The target is nucleoside 2-deoxyribosyltransferase from Streptomyces.

Target sequence: MSQIKVLLVGGPSFFPPEERVQFTASLTEKIKHRFGAGYEHFLHEGEYEKLDGDDIPVFVWKTRTAIAE

Starting antibody Fv, with heavy (HC) and light (LC) chains each numbered sequentially: VH: QVQLVQSGAEVKKPGASVKVSCKASGYTFTLGSMHWVRQAPGQGLEWVGWIEPKAGIAFYAQKFRGRVTMTRDTSISTAYMELSRLRSDDTAVYYCARRWRDGSRIIKALDPWGRGTLVTVSS VL: QAVLTQPPSVSGAPGQRVTISCTGSSSYIGDDSEFHWYQQLPGTAPKLLIYENNKRFSGVPDRFSGSKSGTSASLAITGLQAEDEADYYCQSYISDLGVFVFGGGTQLTVL

This is the structural model for those sequences.
């Protein structure tokens, strides 16, 4: 399965920088990333950022949801 | 210097389609989204949508979904907007505009804009 | 109805101060929303004037300033000059919908 390296931007300031590089199979579906007692939700909105010489798709924070019990 | 050069004016009949082009230069075409905004004569600005050129993914304002298609050709750094089933109220100047960056920061604003392409729809 | 509401027109004499309001609908515009302003001179494309509420775009004179209060924004022009006669648009981004939205525009007349 092909995986696309992406950069997560926005959301809580305490979101660890090392978790902002992620991999996804699709640029058109949101990324639901577990963080603490919930999920942070990110969408690709057509932007790229240069990282280590590569053009990496950016996913922008949208909202947070709690983990269901 | 960033420049957006748009195709010339078009005159169309109702029911036809039009495809407007926007050739970009002076920046990396594939890094960020290209937006389309229209302005009917004597009216305000109306956002149509964006395309990101690297993967060719587009997002459209709800009003235009089903009638607009945005594409690009990265080999010539050119974005396109096609509007189908034209009506007289589609008469407008159609602008392309780059999503503005302040250094490496992504800003939800547009600059620069192309000079616009007048599309006139009349019987 | 309108997500961003601007007065259709404002006017002022040379040297005066004018303001142009941009009122956001609370249904779509949150307290953390950012506002941008564009100037459109007659017969030309819009140009970015103010971004992120109060930052002047490169080359914009300091007599142009922007501010935000809650879900509303204001563009102020001091020392009004004849060349300021133009249409002015506010613009924001609705995060929940992923859309850019423009106000209806304000025609500034210099008397």
């Amino acid at each position: 399965m092909s995986q696309i390296k992406v950069l997560l931007v926005g959301g809580p300031s305490f979101f660890p920088p090392e978790e902002r590089v992620q991999f996804t199979a699709s640029l058109t579906e949101k990324i639901k990333h577990r963080f603490g007692a919930g999920y942070e939700h990110f969408l690709h909105e057509g932007e790229y950022e240069k990282l280590d010489g590569d053009d990496i798709p950016v996913f922008v924070w949208k909202t947070r949801t709690a983990i269901a019990e | 210097q960033v420049q957006l050069v748009q195709s010339g004016a078009e005159v169309k009949k109702p029911g036809a389609s039009v495809k407007v082009s926007c050739k970009a230069s002076g920046y990396t075409f594939t890094l960020g989204s290209m937006h389309w905004v229209r302005q009917a004569p004597g009216q305000g600005l109306e956002w149509v949508g964006w395309i990101e050129p690297k993967a060719g993914i587009a997002f459209y304002a709800q009003k235009f979904r089903g009638r607009v298609t945005m594409t690009r050709d990265t080999s010539i750094s050119t974005a396109y907007m096609e509007l189908s089933r034209l009506r007289s109220d589609d008469t407008a100047v159609y602008y392309c505009a780059r999503r503005w960056r302040d250094g490496s920061r992504i800003i939800k604003a547009l600059d620069p804009w192309g000079r616009g392409t007048l599309v006139t729809v009349s019987s | 109805q309108a997500v961003l509401t601007q007065p259709p027109s404002v006017s002022g004499a040379p040297g005066q101060r004018v303001t142009i309001s941009c009122t956001g609908s609370s249904s779509y515009i949150g307290d953390d929303s950012e506002f941008h302003w564009y100037q459109q001179l007659p017969g030309t494309a819009p140009k970015l004037l103010i971004y992120e509420n109060n930052k002047r775009f490169s080359g914009v004179p300091d007599r142009f300033s922007g501010s935000k209060s809650g879900t509303s924004a204001s563009l102020a022009i001091t020392g009004l000059q004849a060349e300021d006669e133009a249409d002015y648009y506010c613009q924001s981004y609705i995060s929940d919908l992923g859309v850019f939205v423009f106000g209806g525009g304000t025609q500034l007349t210099v008397l």

Every structure and every effect on binding described here comes from computation, and none has been measured.

The first step makes two swaps, HC I106E and LC Y93D, and the variant is predicted to bind far less tightly than the starting design, our initial baseline. HC I106, in CDR-H3, rests against target E47 and V58, while LC Y93, in CDR-L3, hydrogen-bonds to target E45 and K62. The variant has no reliable modelled pose. Each swap brings a carboxylate near a target glutamate, so repulsion is a plausible cause. Neither is kept.

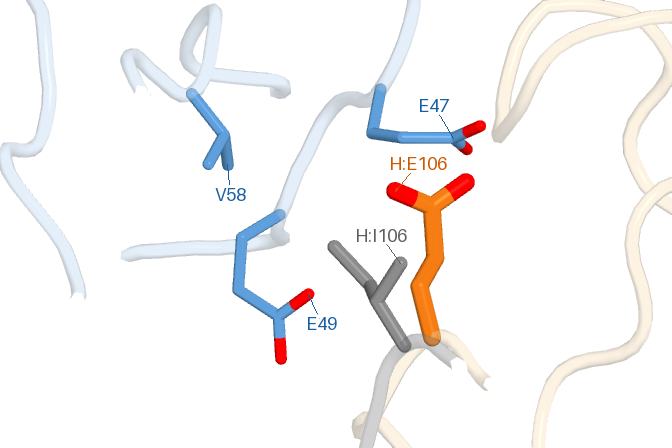
HC I106E overlaid on the earlier pose, with the old side chain gray, the new one orange, and target E47, E49 and V58 blue. The close-ups each come from a single predicted structure, whose polar contacts are dashed; a bond that most other predictions lack is treated as absent in the text.

If HC G32A, HC S33G and LC Y93N are made, the antibody is expected to bind much worse. HC S33, in CDR-H1, pairs its backbone with target G46 and hydrogen-bonds to target E47, while HC G32 only grazes those residues. Glycine at HC 33 removes the hydroxyl and may loosen the loop, but the variant's placement is uncertain and the three effects cannot be separated. The baseline stands.

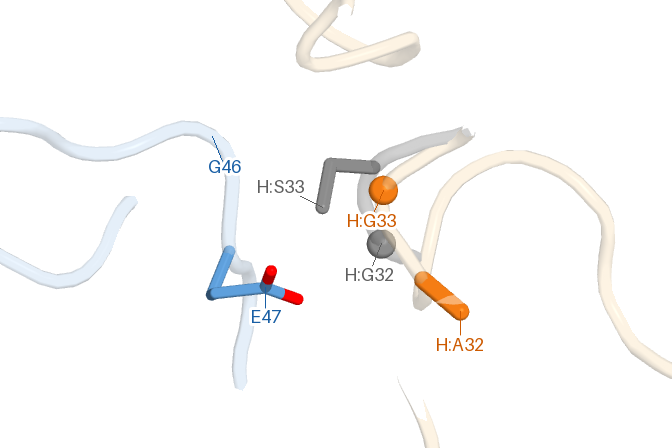
HC S33G and G32A on the earlier pose, beside target G46 and E47.

Under HC T30L, HC W50Y and LC Y93K, predicted affinity falls sharply. HC W50, in CDR-H2, lies against target E45 and G46, whereas HC T30 is peripheral. A glycine leaves the target backbone exposed to a broad ring, and tyrosine may cover it less well. Lysine at LC 93 could also repel target K62. No dependable pose is available to check either idea, and the swaps are dropped.

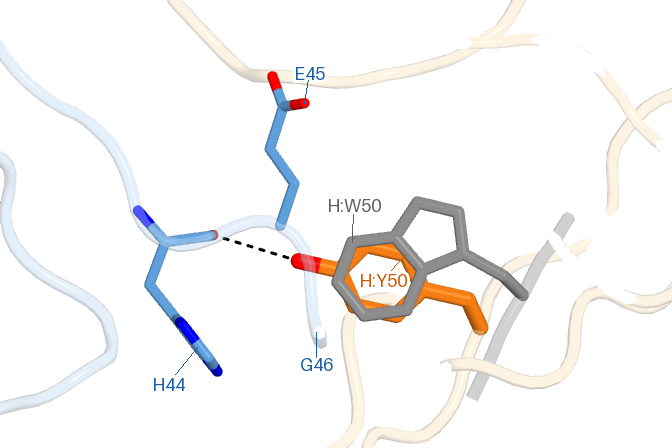
HC W50Y with target H44, E45 and G46.

With HC G32H and LC Y93M, the modelled complex is tighter than the baseline. Histidine only brushes target G46 and E47, as glycine did, and methionine gives up the tyrosine's hydrogen bonds to target E45 and K62.

Around them, HC S33 gains a backbone hydrogen bond to target E47, and HC R99 moves its salt bridge from target E47 to E45, against which it now also packs. HC K108 loses its bridge to target E45, and LC S95 its backbone bond to target K62. The benefit may lie in this rearrangement, though neither swap can be credited alone. Both enter the baseline.

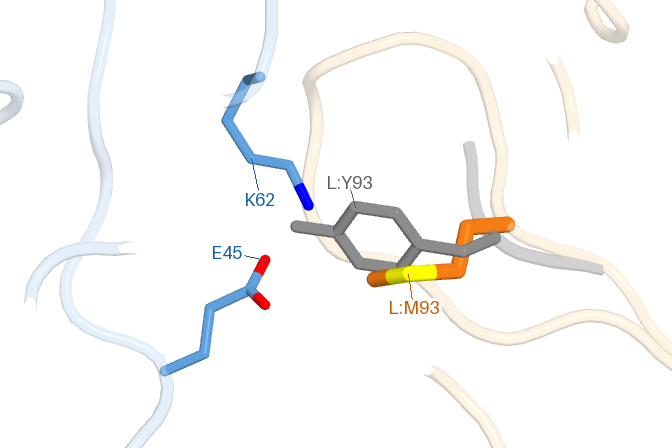
LC Y93M near target E45 and K62, with the old binder overlaid on the new pose.

If HC E52D is made, the antibody is predicted to bind far better. In the baseline, this CDR-H2 glutamate contacts target G46 and Y48 and hydrogen-bonds to the latter. Aspartate keeps all of that and adds a hydrogen bond to target H44, one the glutamate made in the starting design. HC S33 also gains a bond to the backbone of target E45, while HC R99 stops packing against that residue. Shorter by one methylene, aspartate probably places its carboxylate between the two partners with less strain. This becomes the baseline.

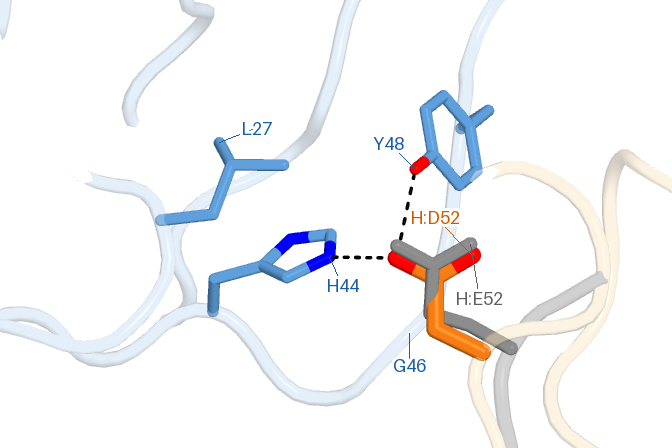
HC E52D among target L27, H44, G46 and Y48.

Under HC R99G, HC I106E and LC D32G, computed affinity drops steeply, and no trustworthy pose emerges. Glycine cannot replace the HC R99 salt bridge to target E45, and HC I106E again sets an acid beside target E47. Both make CDR-H3 more negative, which likely suits this acidic patch poorly. LC D32 has no lasting target contact to lose. All three are discarded.

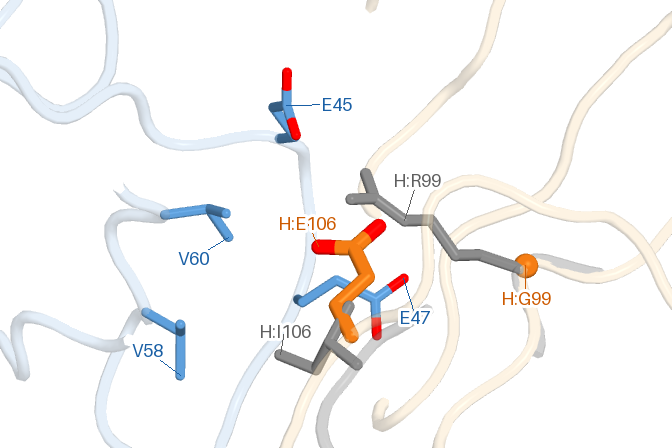
HC R99G and I106E on the earlier pose, with target E45, E47, V58 and V60.

The HC D52Y variant forms a much weaker predicted complex than the baseline. The swap removes the carboxylate that links target H44 and Y48, and the variant cannot be placed with confidence. A site that prefers aspartate even to glutamate probably has little room for an aromatic ring. Aspartate stays.

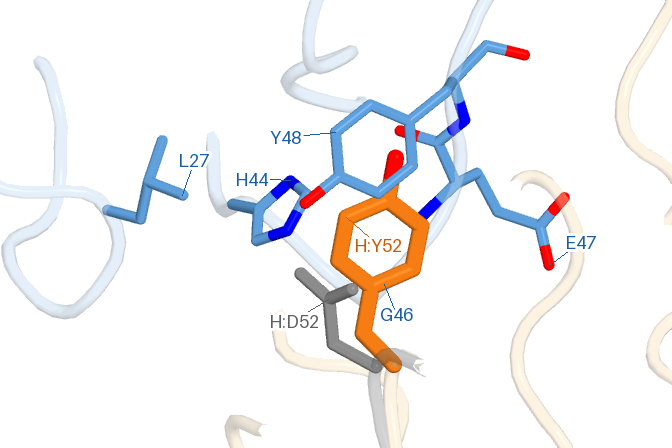
HC D52Y on the earlier pose, near target H44, G46 and Y48.

If HC H32Y is made, the antibody is expected to bind about equally well. Either ring only skims target G46 and E47, which suggests that the interface asks little of this side chain. A new contact between LC D96 and target T63 brings no clear benefit, and the baseline keeps histidine.

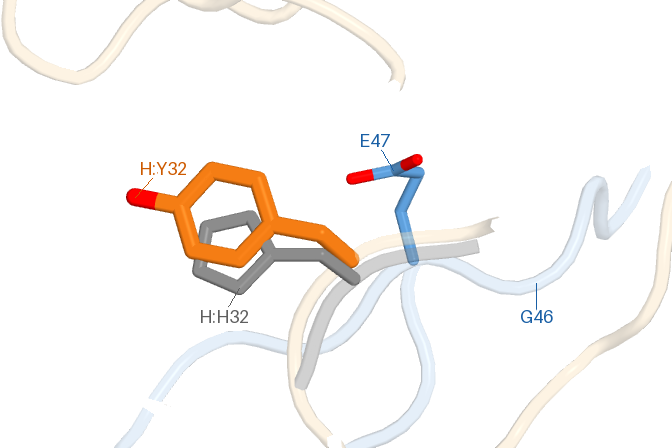
HC H32Y beside target G46 and E47.

Under HC R101K, modelled affinity moves far downward. In the baseline, this CDR-H3 arginine forms salt bridges with target E47 and E49 and hydrogen-bonds to the backbone of target Y48. Lysine keeps the backbone bond and both bridges to and packs against target E47, but it loses target E49. An added contact between HC I106 and target V60 does not compensate. Arginine's broad guanidinium can engage several partners at once, so shape seems to matter here as well as charge. Arginine is retained.

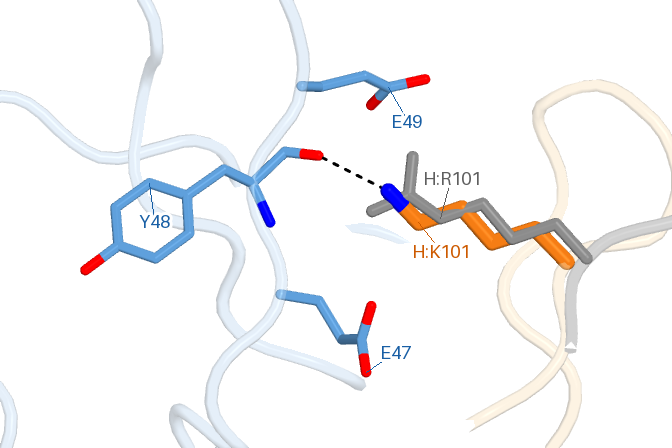
HC R101K with target E47, Y48 and E49.

The variant carrying HC S33Y, D52S and I106Y is predicted to hold the target far less tightly than the baseline. HC S33 hydrogen-bonds along target E45, G46 and E47, at quarters probably too close for tyrosine. Serine at HC 52 may not span target H44 and Y48, and tyrosine at HC 106 adds bulk near target V58. Without a reliable pose these remain inferences, and the baseline is unchanged.

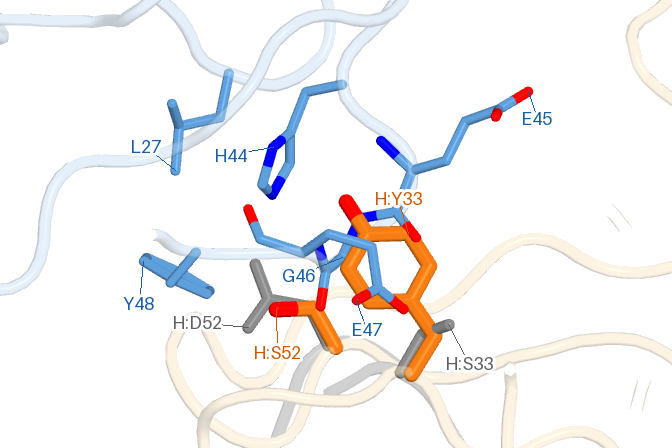
HC S33Y and D52S on the earlier pose, facing target L27 and H44 through Y48.

If HC S33L, HC K54R and LC F57L are made, computed binding is much worse, with no convincing pose. Leucine replaces the small hydrogen-bonding side chain at HC 33 with a larger, nonpolar one. Arginine could in principle preserve the HC K54 salt bridge to target D55, and LC F57 makes no steady contact. HC S33L is thus the likeliest cause, though it is not isolated. None is carried forward.

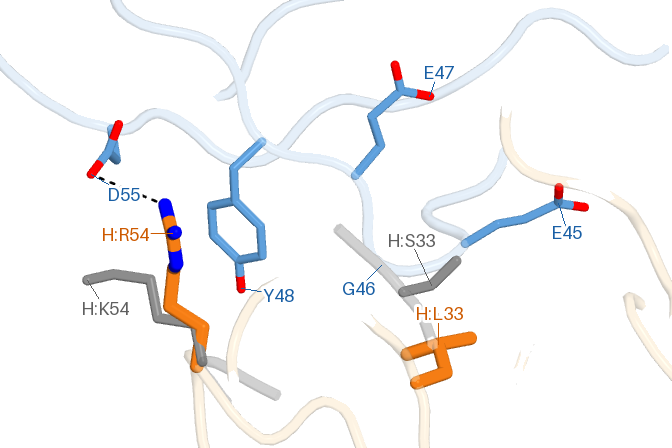
HC S33L and K54R with target E45 through Y48 and D55.

Under HC S33R and K54W, predicted affinity declines steeply. HC K54, in CDR-H2, lies along target Y48 and pairs its charge with target D55, a pairing tryptophan cannot make. Arginine at HC 33 might seem suited to the nearby target glutamates, but its bulk could disrupt the backbone pairing with target G46. The variant's pose is unresolved, and both swaps are set aside.

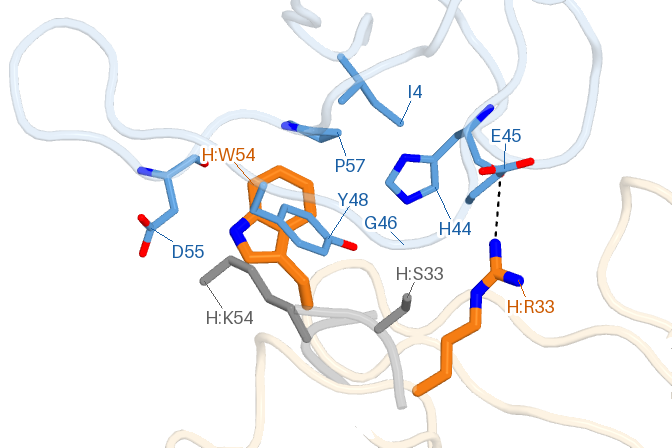
HC K54W and S33R near target E45, G46, Y48 and D55.

With HC D52M, HC A55F and LC S95Y, the modelled complex is far weaker than the baseline, and its geometry is uncertain. Methionine cannot reproduce the aspartate's hydrogen bonds to target H44 and Y48. HC A55 lightly touches target L27 and Y48, as LC S95 does target K62, so large rings there may add crowding. The baseline stays.

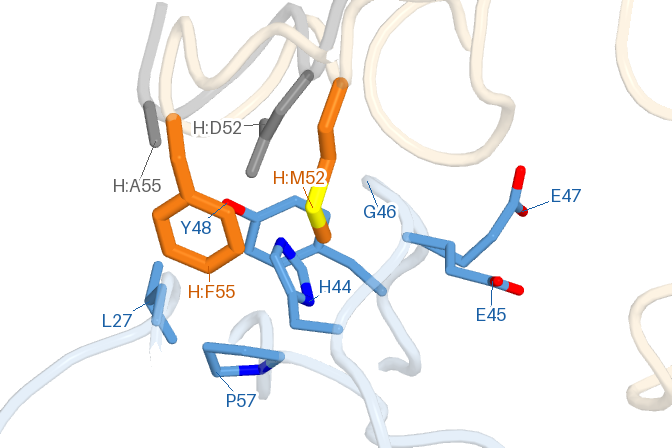
HC D52M and A55F on the earlier pose, with target L27, H44, G46 and Y48.

If HC H32Y, S104G and K108V are made, the antibody is predicted to bind better. Tyrosine grazes target G46 and E47 just as histidine does. In CDR-H3, HC 104 loses a faint contact with target E49, and HC 108 loses equally faint ones with target V60, W61 and K62. These contacts do not explain the gain. Since HC H32Y alone makes little difference, one or both CDR-H3 swaps probably contribute, perhaps through loop shape. All three join the baseline.

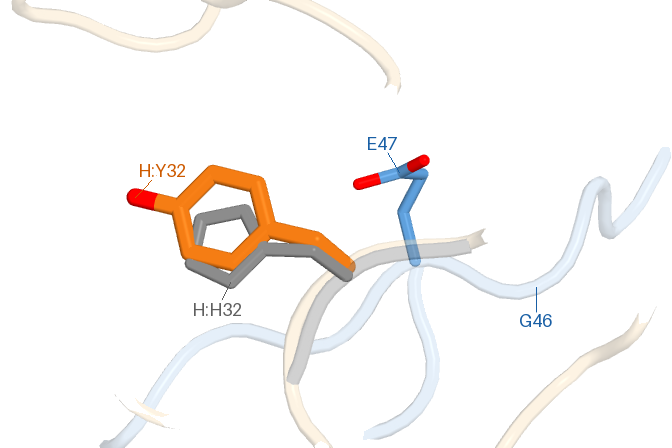
HC H32Y next to target G46 and E47.

Under HC R105L, LC D96W and LC G98L, computed affinity falls a long way. HC 105 has no steady contact before or after. Tryptophan at LC 96 loses light contacts with target K30, L43 and T63, while leucine at LC 98 settles against target L43 and E45. HC I57 gains packing with target L27 and T28, but HC W50 loses it with target H44. Extra bulk in CDR-L3 may shift the antibody on the target, although the contacts give no clear cause. The swaps are dropped.

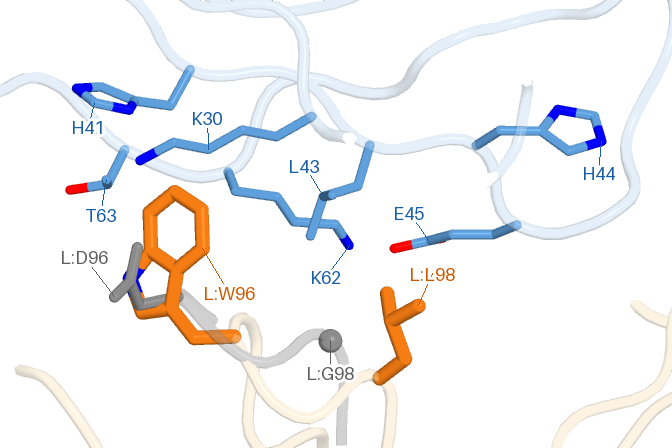
LC D96W and G98L with target K30, L43, E45 and T63.

The HC R99Q variant is expected to bind far less tightly than the baseline. Arginine bridges to target E45 and rests against target E47, although it also sits near the like charge of target K62. Neutral glutamine would relieve that repulsion but forfeit the bridge, and it yields no reliable pose. This single swap suggests that the attraction matters more, so arginine stays.

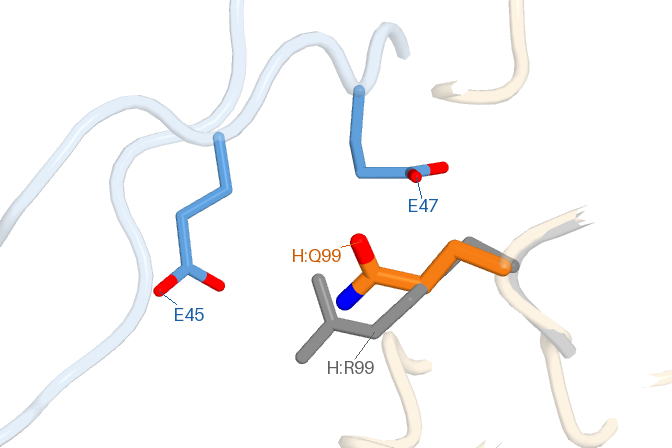
HC R99Q on the earlier pose, beside target E45 and E47.

If HC Y32G, S33N and R99K are made, modelled binding is much worse. Many contacts survive: lysine still bridges to target E45 and touches target E47, and HC 32 remains marginal. Asparagine keeps the backbone bonds of HC 33 and adds contacts with target E45, but loses the serine's side-chain bond to target E47. That loss, a looser CDR-H1 or lysine's smaller charged group could each contribute, but the contacts do not readily explain so large a drop. The baseline holds.

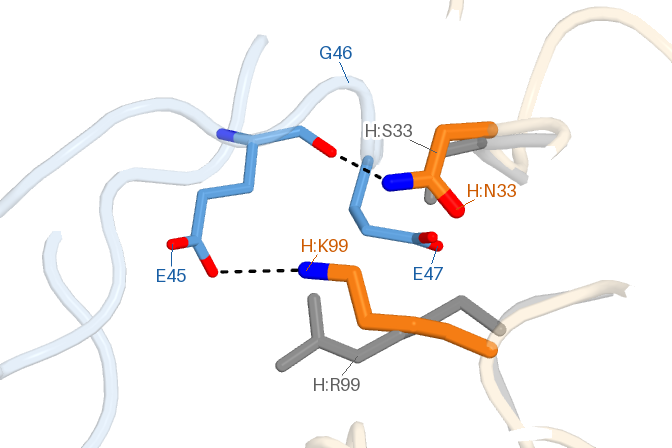
HC S33N and R99K with target E45, G46 and E47.

Under HC L31N, S33K and R101M, predicted affinity moves sharply downward, and the variant has no dependable pose. HC L31, in CDR-H1, pairs its backbone with target Y48 and lies against target Y48 and D55. Asparagine would offer less nonpolar surface there, lysine probably crowds HC 33, and methionine cannot keep the HC R101 salt bridge to target E47. None is adopted.

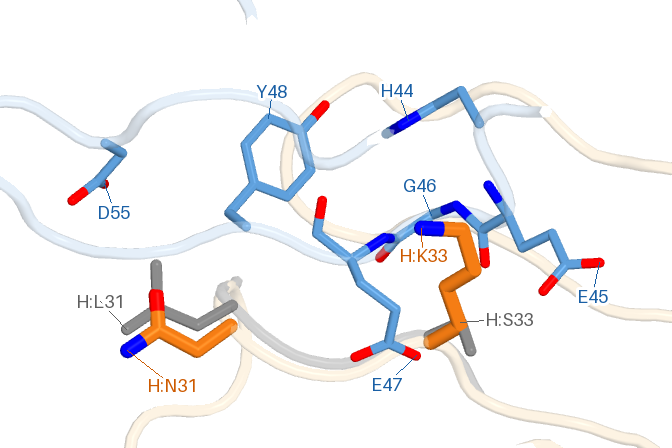
HC S33K and L31N on the earlier pose, with target H44 through Y48 and D55.

The best design overall carries HC G32Y, E52D, S104G and K108V together with LC Y93M. It is predicted to bind far better than the start, and its interface is modelled with confidence.

Final sequence: VH: QVQLVQSGAEVKKPGASVKVSCKASGYTFTLYSMHWVRQAPGQGLEWVGWIDPKAGIAFYAQKFRGRVTMTRDTSISTAYMELSRLRSDDTAVYYCARRWRDGGRIIVALDPWGRGTLVTVSS VL: QAVLTQPPSVSGAPGQRVTISCTGSSSYIGDDSEFHWYQQLPGTAPKLLIYENNKRFSGVPDRFSGSKSGTSASLAITGLQAEDEADYYCQSMISDLGVFVFGGGTQLTVL

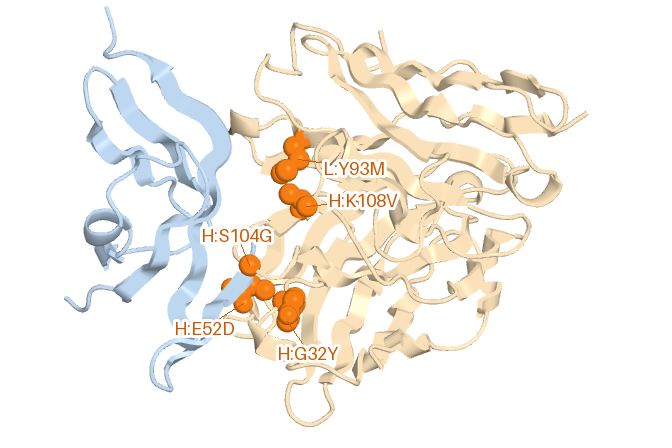
The whole final complex, with the target pale blue, the binder pale orange and side chains that differ from the start as orange spheres.

The predictions favor a binder whose heavy chain closely follows target H44 through Y48. HC L31 and S33 pair with the target backbone at Y48 and G46, respectively. A small hydroxyl side chain appears to suit HC 33: every replacement fares poorly, although each comes with other swaps. HC 52 does best with the short carboxylate of aspartate, which reaches both target H44 and Y48. Beside it, the broad ring of HC W50 covers target H44 through G46 and HC K54 pairs with target D55, though neither position is tested alone.

In CDR-H3, the predictions favor arginines at HC 99 and 101, facing target E45 and E47. Even glutamine at the former or lysine at the latter is costly. There is more freedom at the margins, at HC 32, 104 and 108 and LC 93, where predicted gains come with little direct contact. The changes to avoid are added bulk at HC 33 or 52, loss of either arginine and, on the evidence of combined swaps only, new acids near the target's glutamates or large side chains at LC 96 and 98.